# Redesigning a nanobody against a methyltransferase DNA-binding domain protein, change by change

The target is a bacterial methylated-DNA-[protein]-cysteine S-methyltransferase DNA binding domain-containing protein.

Target sequence: MSFSSAVIDIVRSIPRGSVASYGQIAIMAGNPRGARGVVWILRSSSRKYDLPWHRVLRVDGCIALRSGDGREEQISLLEAEGVPAPAGRVDMLTYRWNPRKMQNS

Starting nanobody, numbered straight along the chain: EVQLVESGGGLVQAGGSLRLFCAASGFTFSDAILAWLRQAPGKRREWVALILIGGTTFYADSVKDRFTISRDNAKNTVSLQMNSLKPEDTAIYFCARTTPSSDWLWGQGTQVTVSS

Co-folded model of the target and the binder:
Amino acid sequence: MSFSSAVIDIVRSIPRGSVASYGQIAIMAGNPRGARGVVWILRSSSRKYDLPWHRVLRVDGCIALRSGDGREEQISLLEAEGVPAPAGRVDMLTYRWNPRKMQNS
Amino acid sequence: EVQLVESGGGLVQAGGSLRLFCAASGFTFSDAILAWLRQAPGKRREWVALILIGGTTFYADSVKDRFTISRDNAKNTVSLQMNSLKPEDTAIYFCARTTPSSDWLWGQGTQVTVSS
């Protein structure tokens, strides 16, 4: 599976109400140094594949997009999913996706 | 109703192989993330393998390179090929699913016993 295909698959799989960082996705896709590649793939492919691009942030929880370039839309989409993003920052300790974490029963 | 039914468990010698199967119904299989978990006697249930919607796979370090998860969207099945089995792999193995909009659900499990 190519890096691009893995990135698309991982991003599609992020649960509603959770977020992931560009670096986290790069590691999961098999290239720990590929965070800039993730940014590029999301920029070029999100509309085409209907990806939940709004669930992807910087590792510090800050939205990378600038005002007028999707930042306000990303905040709105996150808050609609119950993920607060005051001043464009998400609490990654609370909302970062951990796909290995499953509830005990 | 969502159902996950595991099969293929049994008794096997150390170094041997088994293949587990999970038949799924009651949800759109191609939209689901699928996993195998296991629970050894007296231990917490632990994650074993994960396969995403598009087929990307992840493994616990303890099973990496020995176990292979795969999915067949045409048959609504997920499977776990287990090679080079060790006594510490002895557990009840559970098939599980989630989606981006729903919680994990898992089946009743199948027993795998690896004798030394």

Every structure and binding effect described here was computed, not measured in a laboratory.

## CDR2 across the target's D9, I10 and M28

The first step combined two CDR2 changes, G54A and F58K. The pair is predicted to bind much more weakly, so the starting design stayed the reference. There, the backbone of G54 hydrogen-bonded to the target's D9, while F58 packed on the target's I10 and M28. The model could not place either new residue reliably. A charged lysine is probably a poor replacement for an aromatic ring on a greasy patch, but this pair cannot show how much G54A contributed.

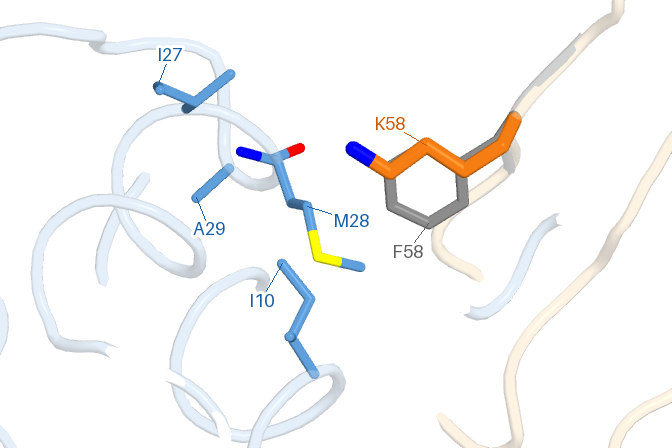
F58K with the variant laid onto the earlier design's pose, near target residues I10, I27, M28 and A29; the old side chain is gray, the new one orange and the target blue. Only one of the repeated predictions is pictured each time, with dashes for its possible hydrogen bonds; some don't hold up in repeat predictions, and the text doesn't count them.

Next came L50R, also in CDR2. The predicted effect is strongly negative, and the reference did not change. L50 packed on the target's P99, and the arginine still did. Contact alone was evidently not enough; a likely reason is that a charged side chain gains less than leucine from resting against a nonpolar proline.

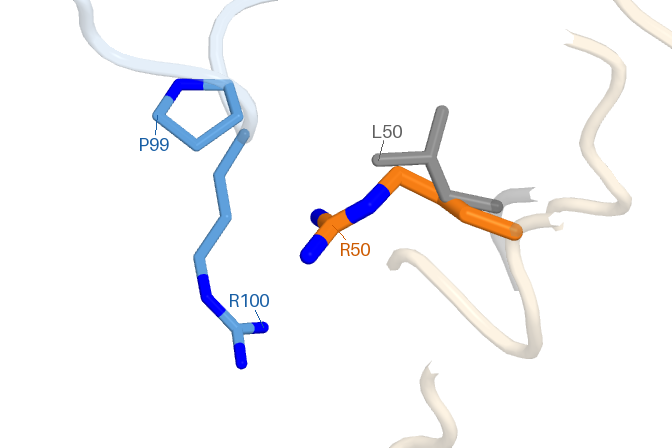
L50R beside target residues P99 and R100.

The following step paired G54R in CDR2 with W104Y in CDR3. Together they are predicted to impair binding severely, and the starting design was kept. R54 held the backbone hydrogen bond to the target's D9 and packed on D9 and R12, but its positive charge also sat close to that of R12, a plausible source of repulsion. Y104 still packed on the target's M102, as W104 had, and its side chain added a hydrogen bond to the backbone of P99. Elsewhere, binder P100 lost its backbone hydrogen bond with the target's R16. The two changes cannot be separated here.

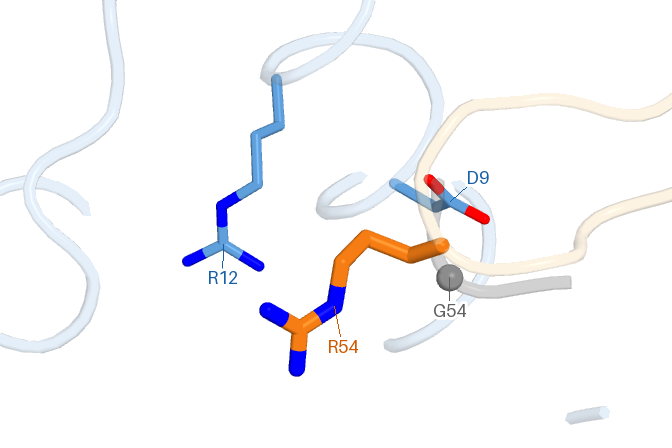
G54R beside target residues D9 and R12.

L52I swapped one aliphatic CDR2 residue for another. Even so, the variant is predicted to bind far more weakly, and it was not carried forward. L52 packed on the target's D9, I10 and S13; with isoleucine, no dependable placement emerged. Since the two side chains match in size and polarity, the difference probably lies in shape, though the missing contacts leave that unproven.

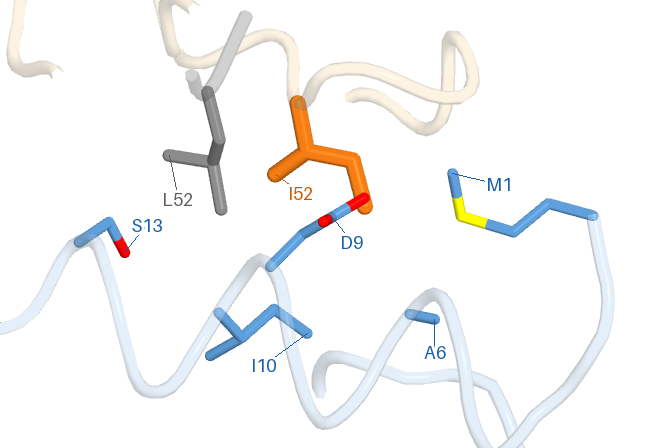
L52I near target residues M1, A6, D9, I10 and S13.

With G55L, a bulky side chain replaced a CDR2 glycine. It is predicted to impair binding, by a plain margin rather than a large one, so the reference stood. The backbone of residue 55 hydrogen-bonded to the target's D9 before and after. The listed contacts therefore do not explain the loss.

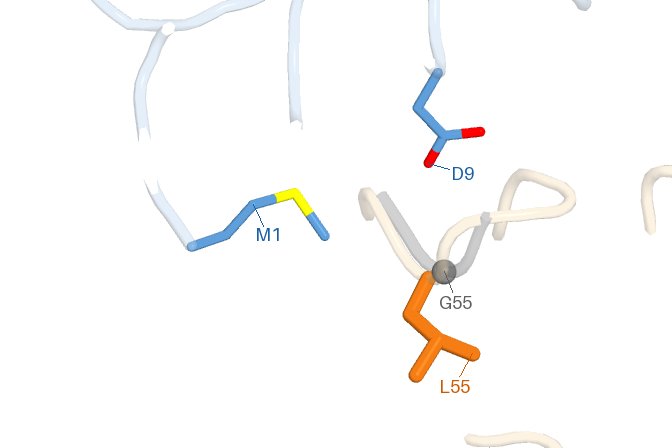
G55L beside target residues M1 and D9.

G54R was then tried alone. Binding is predicted to be much weaker, and the starting design remained in place. The backbone hydrogen bond to the target's D9 survived, and the arginine packed on D9, while binder T56 gained contact with M1. None of this compensated. As in the earlier pair, the new positive charge lay near the target's R12, which may account for part of the cost. This result also shows that G54R is harmful without W104Y.

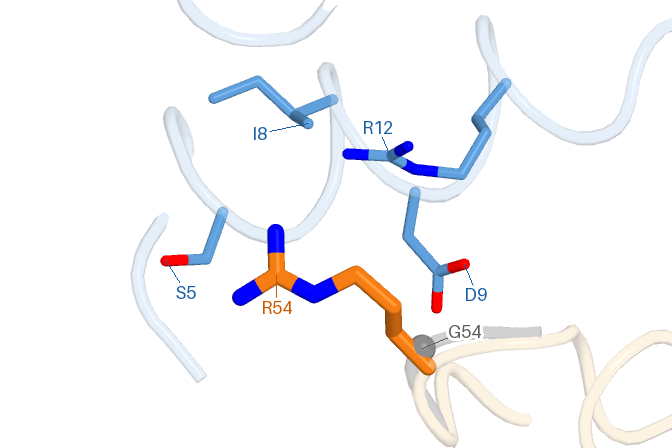
G54R on its own, near target residues S5, I8, D9 and R12.

T56S removed just one methyl group from CDR2. The change is predicted to weaken binding plainly, and the reference was retained. T56 hydrogen-bonded to the target's D9 through both backbone and side chain, and S56 kept both bonds. The lost methyl may matter, but the contacts do not show how.

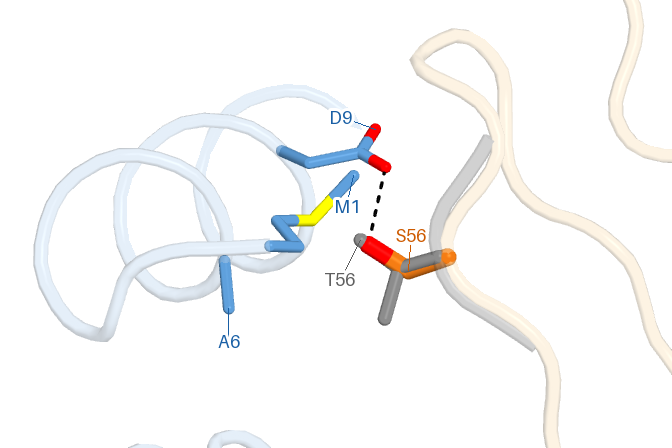
T56S near target residues M1, A6 and D9.

I53K put a positive charge in CDR2. The predicted effect is close to nil, so there was no reason to replace the reference. I53 had only grazed the target's D9, R12 and S13. K53 packed on S13, and its side chain hydrogen-bonded to the backbone of R12, while the backbone bond between binder P100 and target R16 disappeared. These gains and losses may roughly cancel, with little lost at position 53 itself.

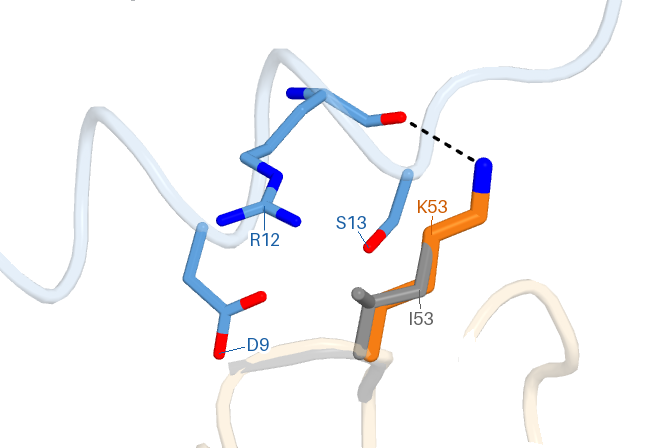
I53K beside target residues D9, R12 and S13.

Another step joined G55R in CDR2 to W104P in CDR3. Predicted binding was essentially unchanged, and the starting design was kept. R55 preserved the backbone hydrogen bond to the target's D9. P104 lost the tryptophan's packing on the target's M102, and binder W47 lost its contact there too, but binder T98 now packed on M102. That replacement may have softened the loss, although the pair does not reveal what either change does alone.

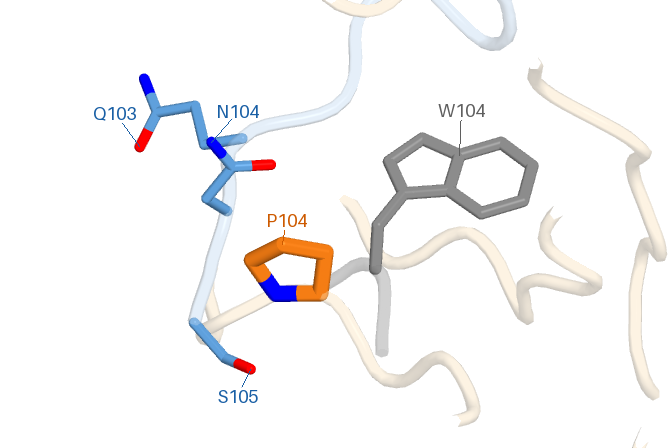
W104P, with the old binder laid onto the new pose, near target residues Q103, N104 and S105.

F58S replaced the CDR2 aromatic ring with a small polar side chain. This is predicted to bind much more weakly, and the reference stayed put. F58's packing on the target's I10 and M28 vanished, with no steady contact in its place. The whole pose shifted, and binder L52 lost its contact with D9. Serine is probably too small and too polar to fill the space left by phenylalanine.

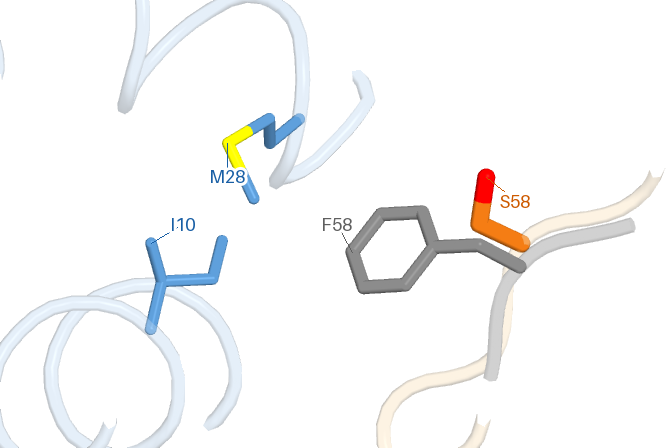
F58S beside target residues I10 and M28.

## CDR2 and CDR3 against the target's M28, R16 and S18

F58Y in CDR2 was combined with S101N in CDR3. The pair is predicted to bind more tightly, and it became the new reference. Y58 kept an aromatic ring against the target's M28 and added a side-chain hydrogen bond to that residue's backbone, although the packing on I10 was lost. N101 only brushed the target's R16 and S18. The pose also moved: binder I53 now packed on S13 and hydrogen-bonded to it through its backbone, and binder S102 bonded to S18. Tyrosine's mix of ring and hydroxyl suits this site, but the share owed to S101N is unknown.

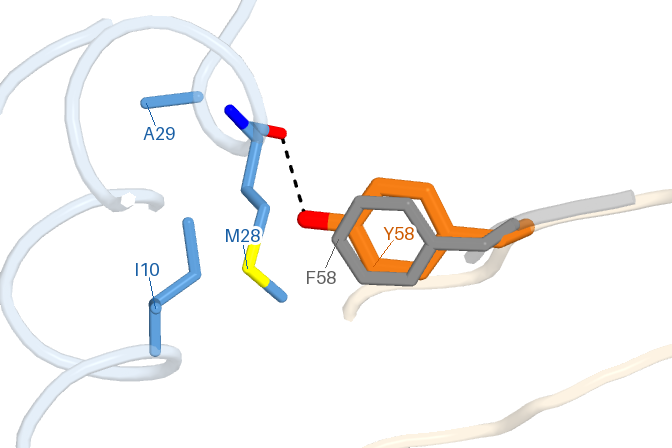
F58Y near target residues I10, M28 and A29.

On this new reference, L52D and G54N were introduced together in CDR2. They are predicted to impair binding drastically, and neither was kept. L52 had packed on the target's D9, I10 and S13, and G54 had offered its backbone to D9. No trustworthy arrangement was found for the replacements. An acidic residue at 52 would exchange a greasy contact for a negative charge near the acidic D9, a likely problem, while the effect of G54N remains unseparated.

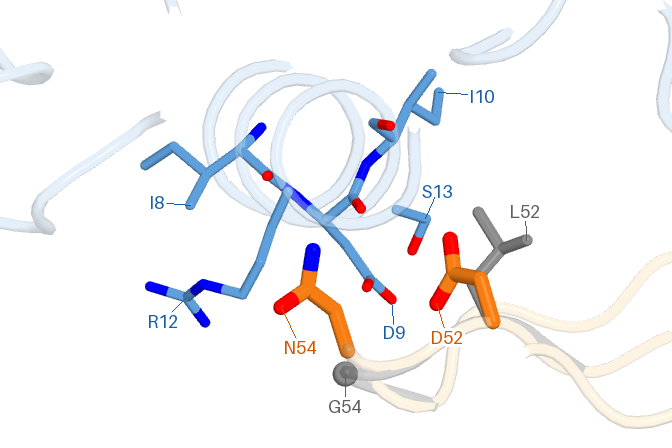
L52D and G54N, with the variant laid onto the earlier design's pose, near target residues I8, D9, I10, R12 and S13.

T56F in CDR2 and N101L in CDR3 came next. The predicted effect is strongly negative, so the F58Y, S101N design remained the reference. F56 packed on the target's M1, A6 and A29, but lost the side-chain hydrogen bond to D9 that T56 had made. L101 packed on R16. Meanwhile, binder I53 lost its contacts with S13, and binder S102 its bond to S18. More hydrophobic contact apparently did not repay those losses, though blame cannot be divided between the two changes.

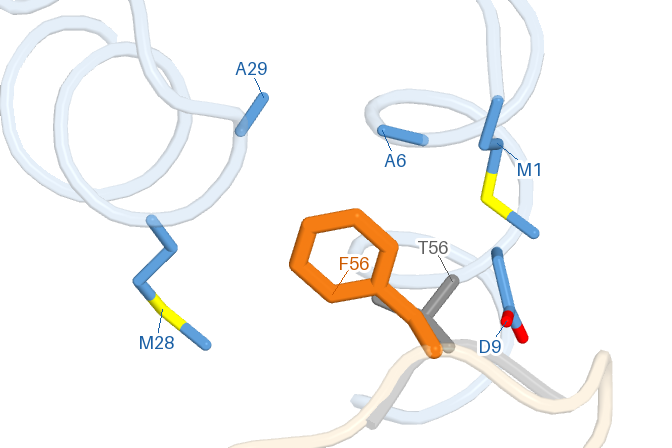
T56F near target residues M1, A6, D9, M28 and A29.

## CDR3 along the target's tail, and its neighbors

D103L replaced an acidic CDR3 residue with a hydrophobic one. It is predicted to improve binding, and it joined the reference. Binder D103 had no steady contact with the target, whereas L103 packed on the target's Q103, N104 and S105. Nearby, binder W104 gained backbone hydrogen bonds with Q103 and S105, and binder T99 packed on S105. Leucine probably helps by giving the tail a nonpolar surface to rest against.

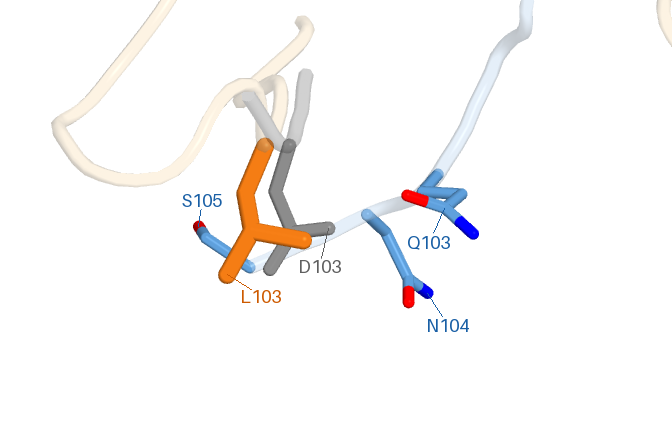
D103L beside target residues Q103, N104 and S105.

I53K was then repeated on the updated reference. This time it is predicted to bind much more weakly, and isoleucine stayed. In the starting design I53 had hardly engaged the target, but here it packed on R12 and S13 and hydrogen-bonded to S13 through its backbone. K53 could not be placed with confidence. The contrast suggests that the residue now had more to lose.

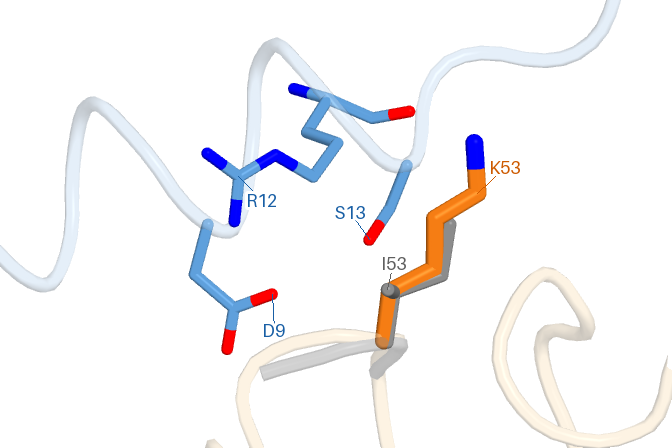
I53K, with the variant laid onto the earlier design's pose, near target residues D9, R12 and S13.

T98Q lengthened a polar side chain in CDR3. Predicted binding grew tighter, and the change was carried forward. T98 had made only slight contact with the target's P15, while Q98 hydrogen-bonded to W97. Glutamine's extra reach is a reasonable explanation.

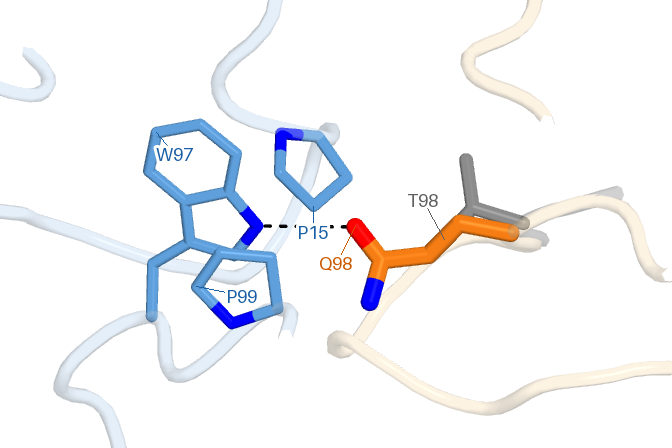
T98Q near target residues P15, W97 and P99.

## CDR1 and CDR2 around the target's S13

I33N exchanged a hydrophobic CDR1 residue for a polar one. It is predicted to bind about as well as the reference, which was left unchanged. I33 packed on the target's S13; N33 instead hydrogen-bonded to that serine's side chain and backbone. Binder L52 exchanged its contact with D9 for one with W97, and binder W104 lost P99. The new polar bonds may have been offset by these adjustments.

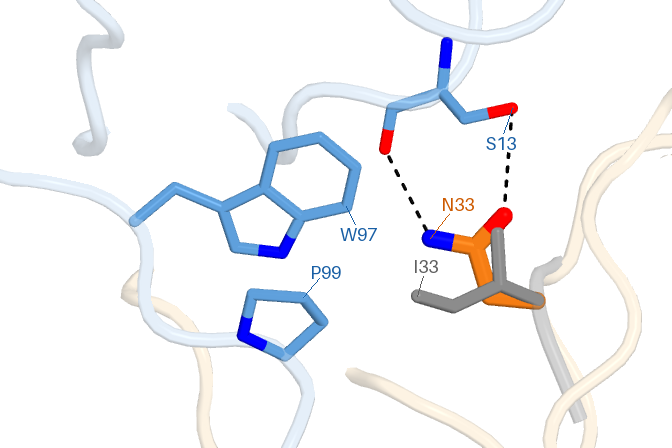
I33N near target residues S13, W97 and P99.

At the same position, I33Y introduced a large aromatic side chain. Binding is predicted to be far weaker, and I33 was retained. Y33 packed on the target's P15, W97 and P99 and hydrogen-bonded to W97, but no longer packed on S13. Binder L50 lost P99, N101 lost its backbone bond with R16, and L103 lost Q103. The larger side chain probably disturbed its surroundings more than its own contacts could repay.

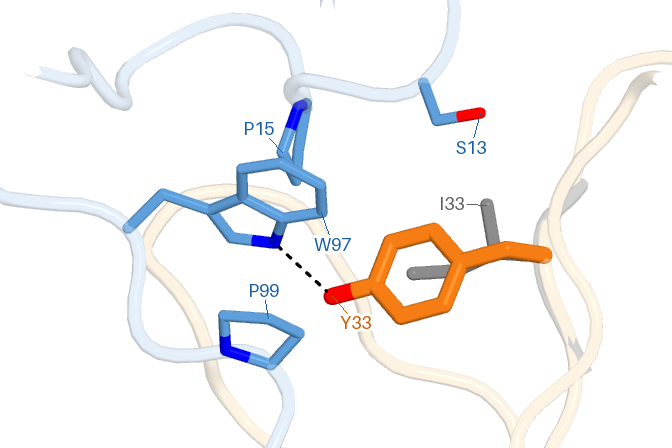
I33Y near target residues S13, P15, W97 and P99.

L52G removed the whole side chain at a central CDR2 position. It is predicted to impair binding severely, and the reference held. L52 had packed on the target's D9, I10 and S13. Glycine has no side chain with which to do so, and its loop could not be placed reliably.

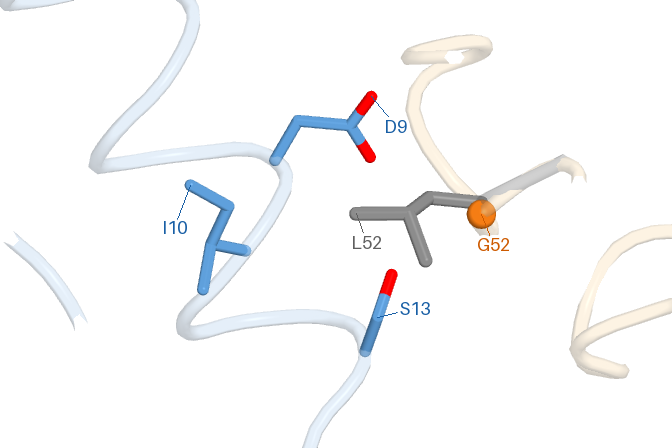
L52G, with the variant laid onto the earlier design's pose, near target residues D9, I10 and S13.

The best design overall therefore carries F58Y, S101N, D103L and T98Q, and is predicted to bind far more tightly than the starting nanobody.

Final nanobody: EVQLVESGGGLVQAGGSLRLFCAASGFTFSDAILAWLRQAPGKRREWVALILIGGTTYYADSVKDRFTISRDNAKNTVSLQMNSLKPEDTAIYFCARQTPNSLWLWGQGTQVTVSS

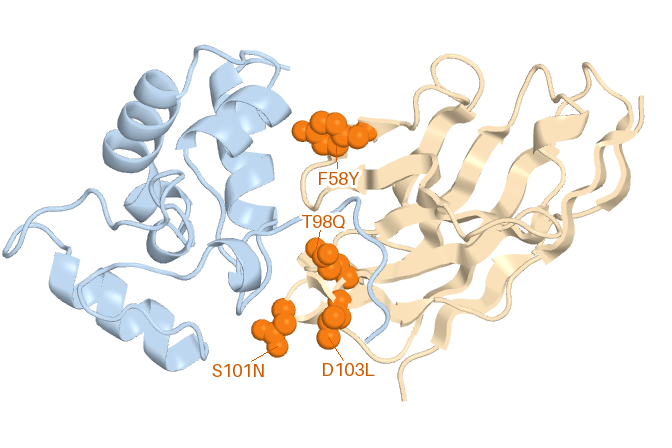
The whole final complex, with the target in pale blue, the binder in pale orange and the side chains that differ from the start as orange spheres.

## What this target favors in a binder

The predictions favor a CDR2 that keeps leucine at 52, against the target's D9, I10 and S13: isoleucine and glycine each failed there, as did aspartate in a pair. Leucine also looks preferable to arginine at 50, beside P99. Position 58 wants an aromatic side chain near M28, with tyrosine the best supported, though it arrived alongside S101N. Serine failed there alone, and lysine failed in a pair.

Around D9, glycine at 54 and threonine at 56 are the safer choices. Arginine at 54 is best avoided, with R12 close by. Position 55 is less settled, since leucine hurt but arginine, paired with W104P, was neutral. Isoleucine at 53 matters once it packs on R12 and S13; lysine was tolerated only before that contact formed.

In CDR3, the predictions favor a hydrophobic leucine at 103 against the target's tail and a polar glutamine at 98 reaching W97. The value of asparagine at 101 and tryptophan at 104 remains uncertain, because each was changed only in combination. In CDR1, position 33 accepts isoleucine or asparagine beside S13, but not bulky tyrosine. More contacts did not reliably mean tighter predicted binding: a new side chain also has to leave its neighbors' contacts intact.